Scientist: The target is a DUF3194 domain-containing protein from the TACK group, or possibly one domain of it: MPNVEEMLKKVQEATINYLMGLVQPKELIDACVSLSFEDGVLNVEVEVSLHETSLKKPTEIAKKVAQYALDLFDNIWREGLERGSLNKDGKKGQENSHNQPPEQ

The starting nanobody, numbered sequentially along its chain: QVQLQESGGGLVQPGGSLRLSCAASGSLADFNTLGWYRQDPGKGRELVALISSRGSTYYAGSVKGRFTISRDNAKNTVYLEMSSLKPEDTAVYYCNAERYPSPGDWSEFWGQGTQVTVSS

Predicted structure:
Amino acid sequence: MPNVEEMLKKVQEATINYLMGLVQPKELIDACVSLSFEDGVLNVEVEVSLHETSLKKPTEIAKKVAQYALDLFDNIWREGLERGSLNKDGKKGQENSHNQPPEQ
Amino acid sequence: QVQLQESGGGLVQPGGSLRLSCAASGSLADFNTLGWYRQDPGKGRELVALISSRGSTYYAGSVKGRFTISRDNAKNTVYLEMSSLKPEDTAVYYCNAERYPSPGDWSEFWGQGTQVTVSS
Repeated sequence: MPNVEEMLKKVQEATINYLMGLVQPKELIDACVSLSFEDGVLNVEVEVSLHETSLKKPTEIAKKVAQYALDLFDNIWREGLERGSLNKDGKKGQENSHNQPPEQ
Repeated sequence: QVQLQESGGGLVQPGGSLRLSCAASGSLADFNTLGWYRQDPGKGRELVALISSRGSTYYAGSVKGRFTISRDNAKNTVYLEMSSLKPEDTAVYYCNAERYPSPGDWSEFWGQGTQVTVSS
């Protein structure tokens, strides 16, 4: 199981792909998905800017994207705990590379 | 069936602070996300903040850095701590809980709302 940094990268990439499925390239001015993790919690930032001719609401897209990211992170986190790759506070069981088993 | 009840709204001066509470009649532990929304008269509800079952959060850009969502599963309560309040924050604030334990099994619950008014 990946460490938290790898989980964040995986979640960010999947979340951006999800966002791109909600909009057409012509209508998207800018999109930003930022994830940070501190003290066992994920913080999500989503910014979406759409061309003024778009019939979609940036705030509704941001909600869907944020919920997707939160849900995906929690699922990967739960799988990490069940496999023993993470402890309760989101750290590996020992200070090792990804190729070493966790402590315990 | 879960019932949600907001409290803590009121009148406050610009720059002031309020703490909203949302008490649930049942366990909040099984909800995928809990959230706060707000609504001006005649408009749709706007998402303000979300919190997952693990405590991971999302904030709308207009409130980031000023509002903090939190949850206390032991008390079945969700909080929204609001600081540096502006007149633009005036709205009815609603608590929301969403559950989707499997594909196609979606449910959500809303509170009745609490009024927040920011005025000099």

All structures and binding outcomes here are computed rather than measured.

If G55->D + Y58->L were made in the binder's CDR2, would binding suffer?

Colleague: Yes, it is predicted to suffer. The pair adds a charge and removes an aromatic ring, but neither this design nor the start docks convincingly, so no contact explains the loss.

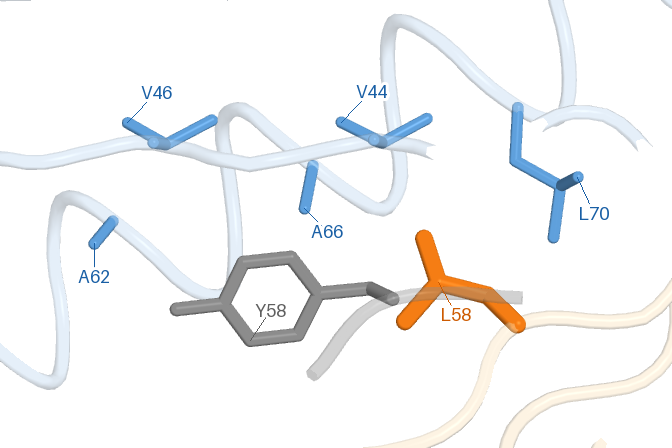
Y58->L near target V44, V46 and A66, with the old side chain gray, the new one orange and target residues blue. The close-ups each come from a single predicted structure, whose polar contacts are dashed; a bond that most other predictions lack is treated as absent in the text.

Scientist: How would T33->K + S53->V change the interaction?

Colleague: It would be expected to weaken it. CDR1 gains a long, positive side chain and CDR2 a branched, nonpolar one. The binding position stays uncertain, and their effects can't be separated.

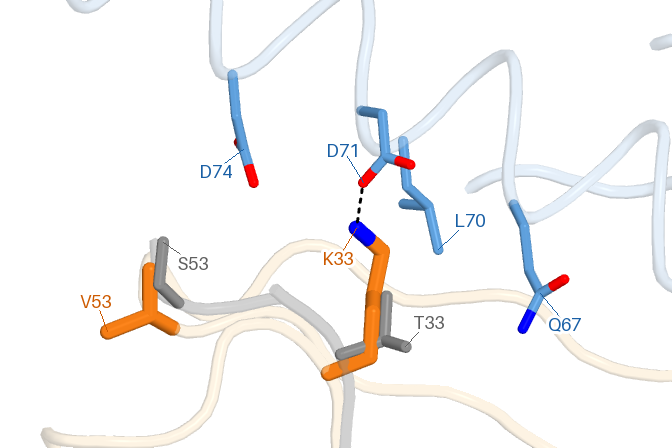
T33->K + S53->V, with target Q67, L70, D71 and D74.

Scientist: How does the R54->G design bind compared with the running best?

Colleague: More weakly, in the prediction. CDR2 loses a positive charge and gains backbone freedom, but there is no reliable interface in which to judge either change.

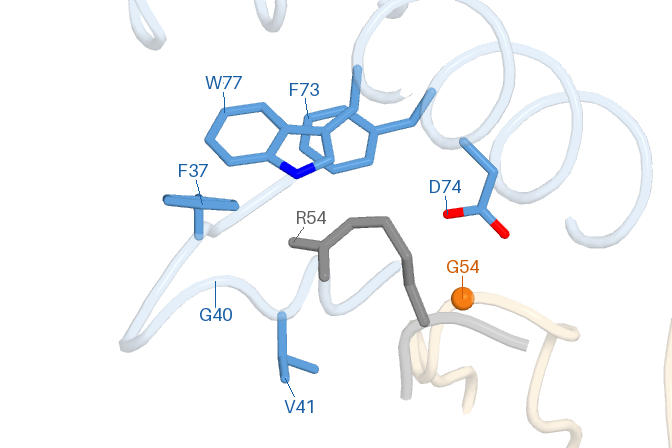
R54->G, with target F73, D74 and W77.

Scientist: Does the L34->M design bind less well?

Colleague: Yes, it is modelled to bind less well. This CDR1 swap keeps the side chain hydrophobic while making it more flexible. Docking remains unresolved, as does the cause.

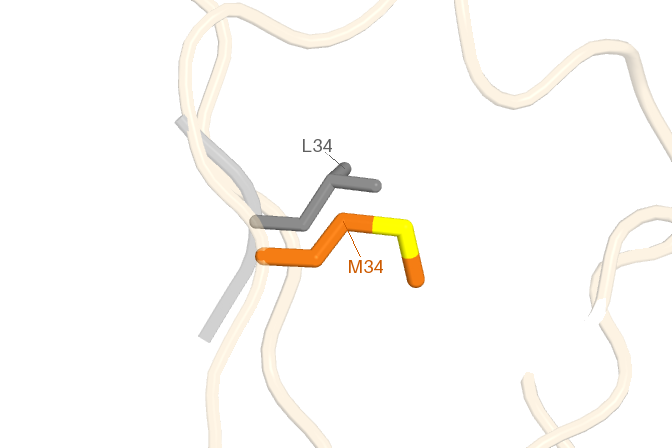
L34->M, with no target residue close enough to draw.

Scientist: Is G104->E likely to hurt the interaction?

Colleague: Yes, the prediction is that it hurts. Glutamate adds a negative charge to CDR3 and restricts its backbone, without giving the binder a definite place on the target.

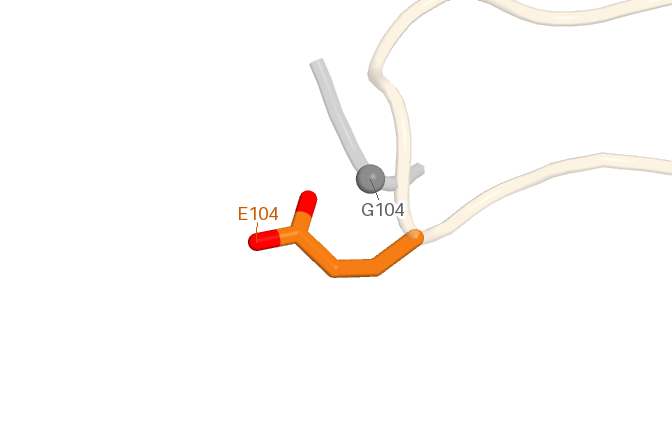
G104->E, with no target residue within drawing range.

Scientist: Is the effect of L50->K on affinity positive, negative or null?

Colleague: Negative, as computed. A hydrophobic side chain at the start of CDR2 becomes charged. That could be costly if it were buried, but the placement is too doubtful to tell.

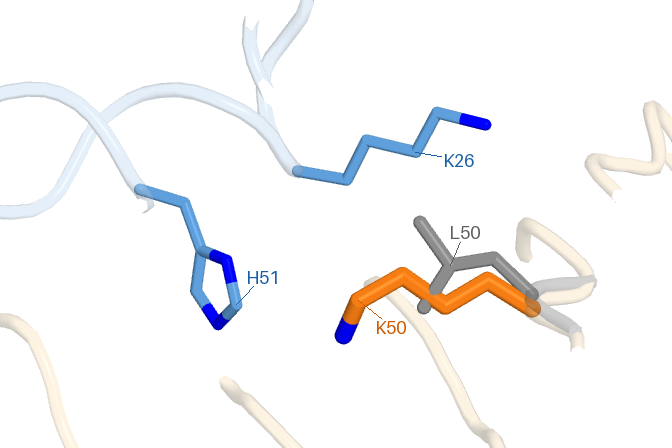
L50->K, with the old binder laid onto the new pose and target K26 and H51 drawn.

Scientist: If S52->R were made, would binding suffer?

Colleague: Yes, predicted binding falls. A small CDR2 hydroxyl gives way to a long, charged group, and no trustworthy contacts emerge to say why that matters.

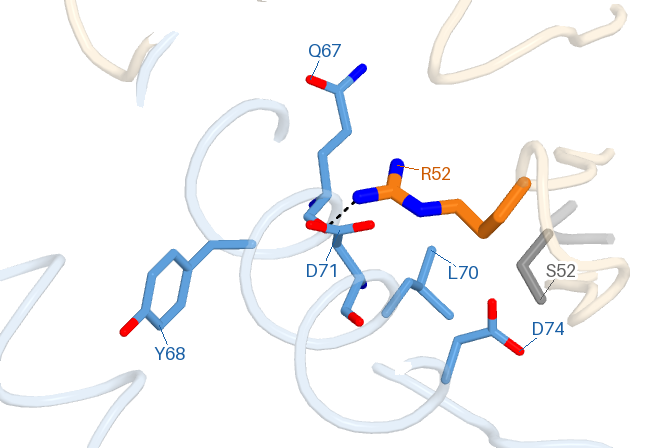
S52->R, with target Q67, L70, D71 and D74.

Scientist: How would S52->T change the interaction?

Colleague: It would weaken it, according to the model. Threonine keeps the hydroxyl and adds only a methyl group, yet the complex is still poorly defined.

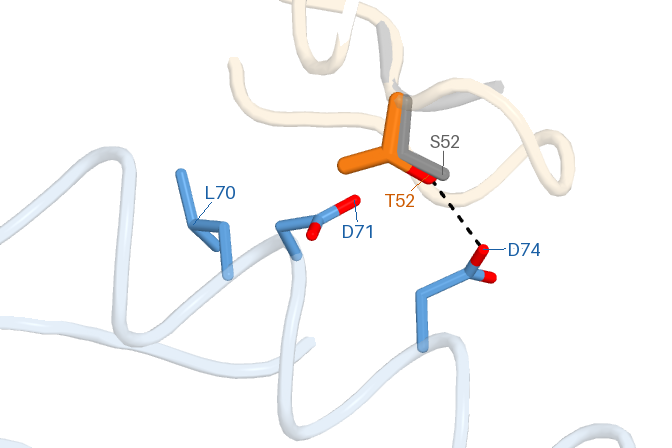
S52->T, with the old binder laid onto the new pose beside target L70, D71 and D74.

Scientist: How does N32->H + R54->K compare with the running best?

Colleague: It is predicted to bind more weakly. CDR1 gains a ring, while CDR2 keeps its positive charge. With no settled docking, neither swap can be singled out.

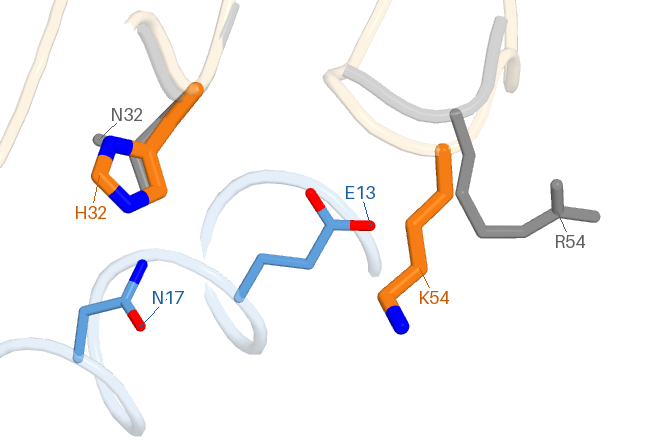
N32->H + R54->K, with the old binder laid onto the new pose and target E13 and N17 drawn.

Scientist: Does the E98->T design bind less well?

Colleague: Yes, less well by prediction. CDR3 loses a negative charge and some reach, though I can't tie that to any dependable contact. The starting sequence remains the running best.

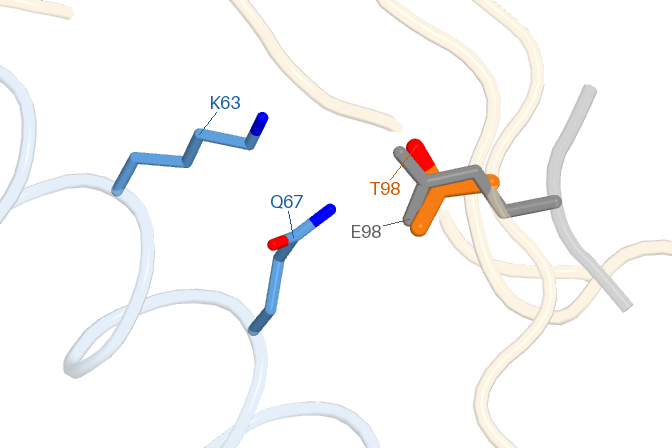
E98->T, with target K63 and Q67.

Scientist: Is S56->N + G104->E likely to hurt?

Colleague: No, it is predicted to help greatly, and a clear binding pose appears. In CDR2, the binder's N56 hydrogen-bonds to the target's L42 backbone and to D74, and rests against L42 and F73. Its amide reaches farther than serine's hydroxyl and can bridge the target's strand and helix.

The binder's E104 makes no lasting target contact, and that swap alone was unfavorable. This points to N56, although it is only seen alongside E104. Both carry forward in the new running best.

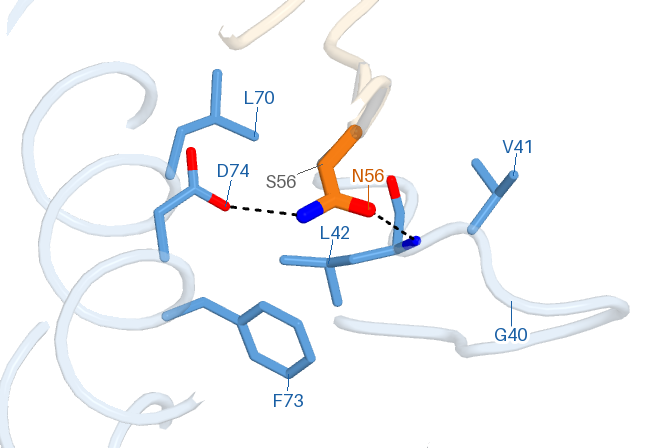
S56->N, with target L42, F73 and D74.

Scientist: Is the effect of Y58->V positive, negative or null?

Colleague: Strongly negative in the prediction. The binder's Y58, in CDR2, lies against target V44 and V46 on the strand and A66 on the helix. With valine, the docking becomes unreliable. Valine is hydrophobic, but probably too short to cover that patch as the ring does.

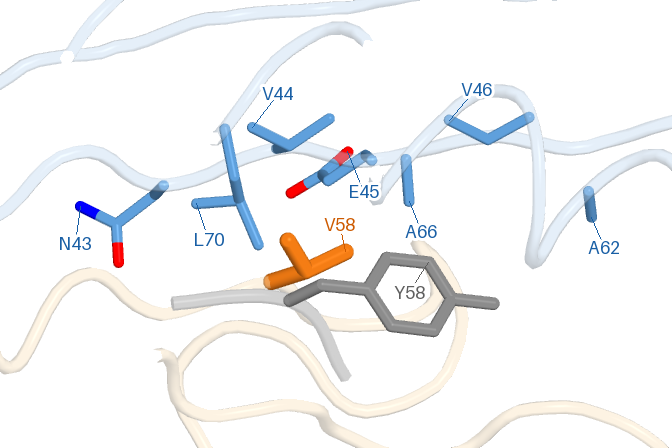
Y58->V, with target V44, V46 and A66.

Scientist: If N56->G were made, would binding suffer?

Colleague: Yes, the modelled loss is large. Glycine only grazes target V41, L42 and L70, giving up asparagine's hydrogen bonds to L42 and D74 and its packing against L42 and F73. The binder's S52 gains contact with target L70, evidently too little to compensate. This supports the amide's role as an anchor.

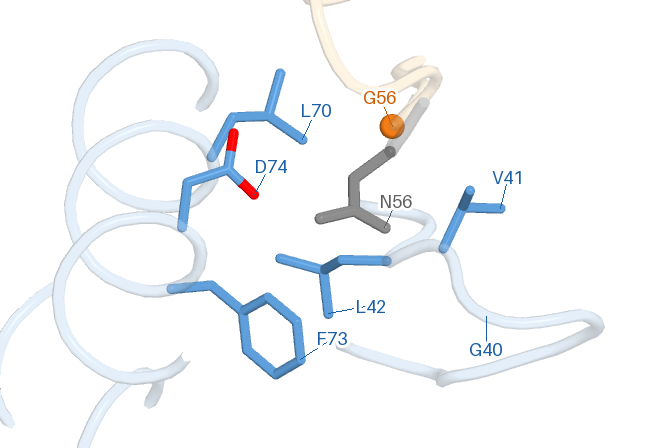
N56->G, with target V41, L42, L70, F73 and D74.

Scientist: How would Y58->K change the interaction?

Colleague: It would be expected to weaken it sharply, and the pose is no longer credible. Lysine has length, but brings a charge and no flat face to target V44, V46 and A66. Together with valine, it suggests that this patch needs a broad, largely nonpolar surface.

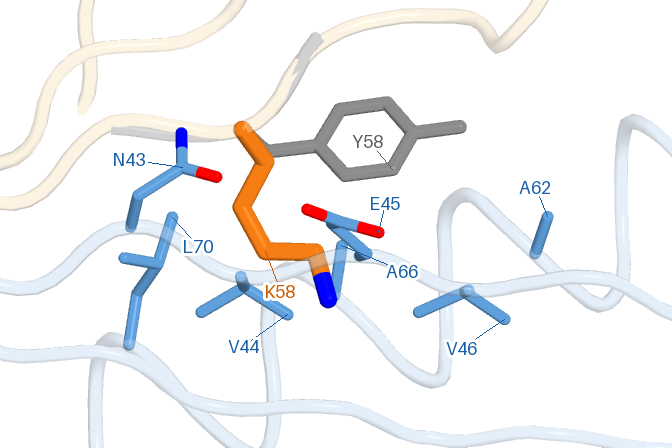
Y58->K laid onto the earlier design's pose, with target V44, V46 and A66.

Scientist: How does the S53->R design compare with the running best?

Colleague: It is predicted to bind more tightly and becomes the running best. At this CDR2 position, serine and arginine both only brush target D74, so the contacts don't explain the gain. A positive charge near that aspartate might help, but no salt bridge is seen.

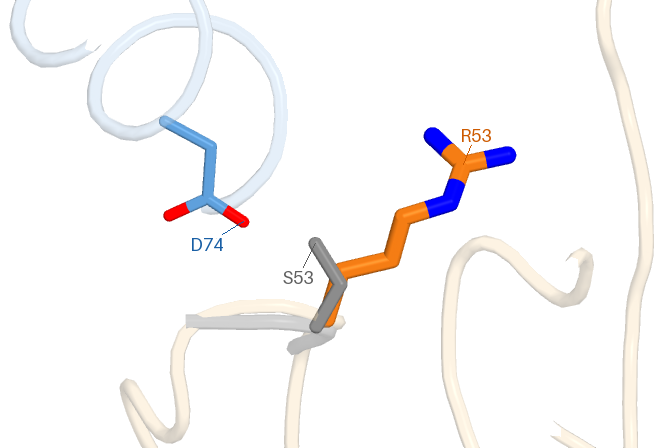
S53->R, with target D74.

Scientist: Does the N32->Y design bind less well?

Colleague: Yes, far less well as computed. The binder's N32, in CDR1, hydrogen-bonds to D71 on the target's helix, and with tyrosine the binder has no clear placement. The larger ring may be unable to fit while preserving that short polar link.

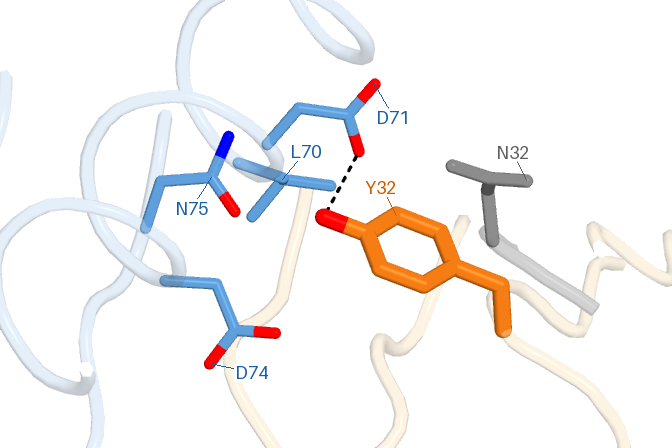
N32->Y, with target L70, D71, D74 and N75.

Scientist: Is S52->R + N56->S likely to hurt?

Colleague: Yes, it is predicted to hurt badly, and the defined pose disappears. The binder's S52 and N56 both hydrogen-bond to target D74, with N56 also holding L42 and F73. Arginine may crowd the site and serine may fall short, but this design can't apportion the loss.

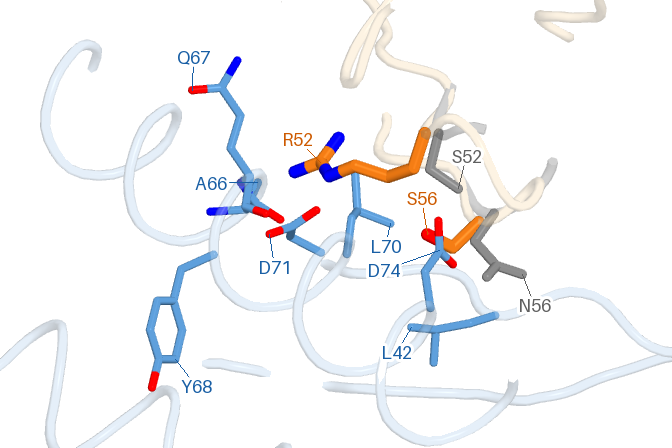
S52->R + N56->S laid onto the earlier design's pose, with target L42, L70, D71 and D74.

Scientist: Is the effect of R54->G on the current running best positive, negative or null?

Colleague: Positive, in the prediction, so it carries forward. The binder's R54 leans on target D74 and W77. Glycine gives that up but hydrogen-bonds to D74 through its backbone, while the binder's S52 gains packing against target L70. The loop may now sit closer to the helix.

The same swap was unfavorable in the starting sequence, so its benefit probably depends on the earlier swaps having positioned CDR2.

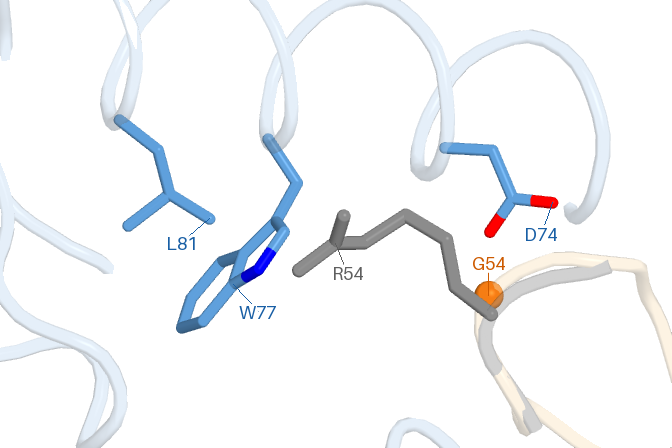
R54->G, with target D74, W77 and L81.

Scientist: If L50->M + T57->G were made, would binding suffer?

Colleague: Yes, predicted binding drops. The binder's L50 sits against target L70, whereas methionine touches A66 and Q67 instead. At binder position 57, glycine keeps the backbone hydrogen bonds with target L42 and V44 but loses threonine's bond to N43. The binder's Y100 gains a hydrogen bond and packing with target D71, without making up the difference. Either CDR2 swap could be responsible, and neither is kept.

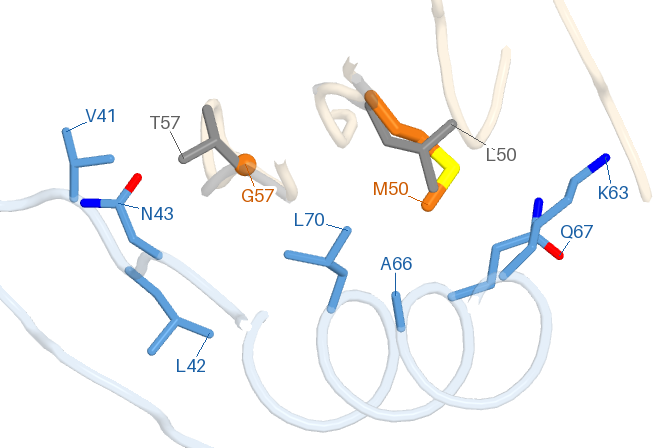
L50->M + T57->G, with target L42, N43, A66, Q67 and L70.

Scientist: Which design is best overall?

Colleague: The one with S53->R + R54->G + S56->N + G104->E. It has a confidently modelled interface and is predicted to bind far better than the start: QVQLQESGGGLVQPGGSLRLSCAASGSLADFNTLGWYRQDPGKGRELVALISRGGNTYYAGSVKGRFTISRDNAKNTVYLEMSSLKPEDTAVYYCNAERYPSPEDWSEFWGQGTQVTVSS

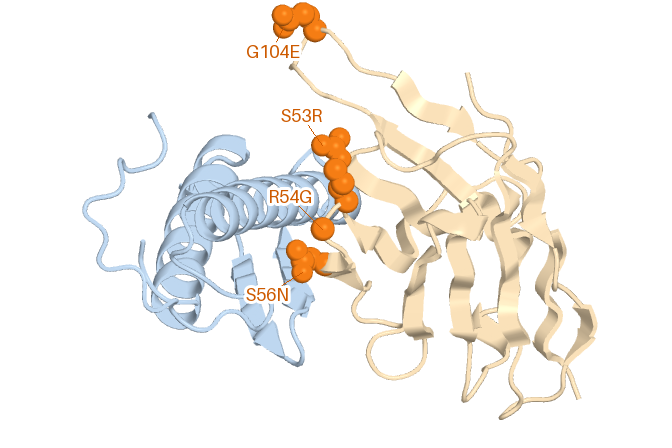
The whole final complex, with the target pale blue, the binder pale orange and side chains that differ from the start as orange spheres.

Scientist: What does this target want from a binder?

Colleague: The predictions favor a CDR2 that pairs with the target's strand while gripping the neighboring helix. The binder's T57 supplies backbone hydrogen bonds to target L42 and V44, and a hydroxyl for N43. Binder position 56 favors an amide that links the target's L42 backbone to D74 and packs against F73.

Target D74 also takes hydrogen bonds from the binder's small S52 and the backbone of G54. Arginine is favored at binder position 53, for uncertain reasons. The nonpolar contacts come from a broad ring at binder position 58, covering target V46 and A66, and from binder L50 and S52 against target L70.

Around that core, target Q67 hydrogen-bonds with binder T33 and E98 and touches Y100. Target K63 forms a salt bridge with binder E98 and meets the framework's Y37 and L47, while framework K64 pairs with target E45. These contacts weren't tested individually once the pose was established, and the binder's E104 has no demonstrated benefit.

The predictions argue against a short or charged side chain at binder position 58, removing the amide at 56, or placing a bulky ring at 32. They also disfavor changing 52 with 56, or 50 with 57, in the ways tried here. They favor keeping compact polar groups by the target's aspartates and broad hydrophobic cover between its strand and helix.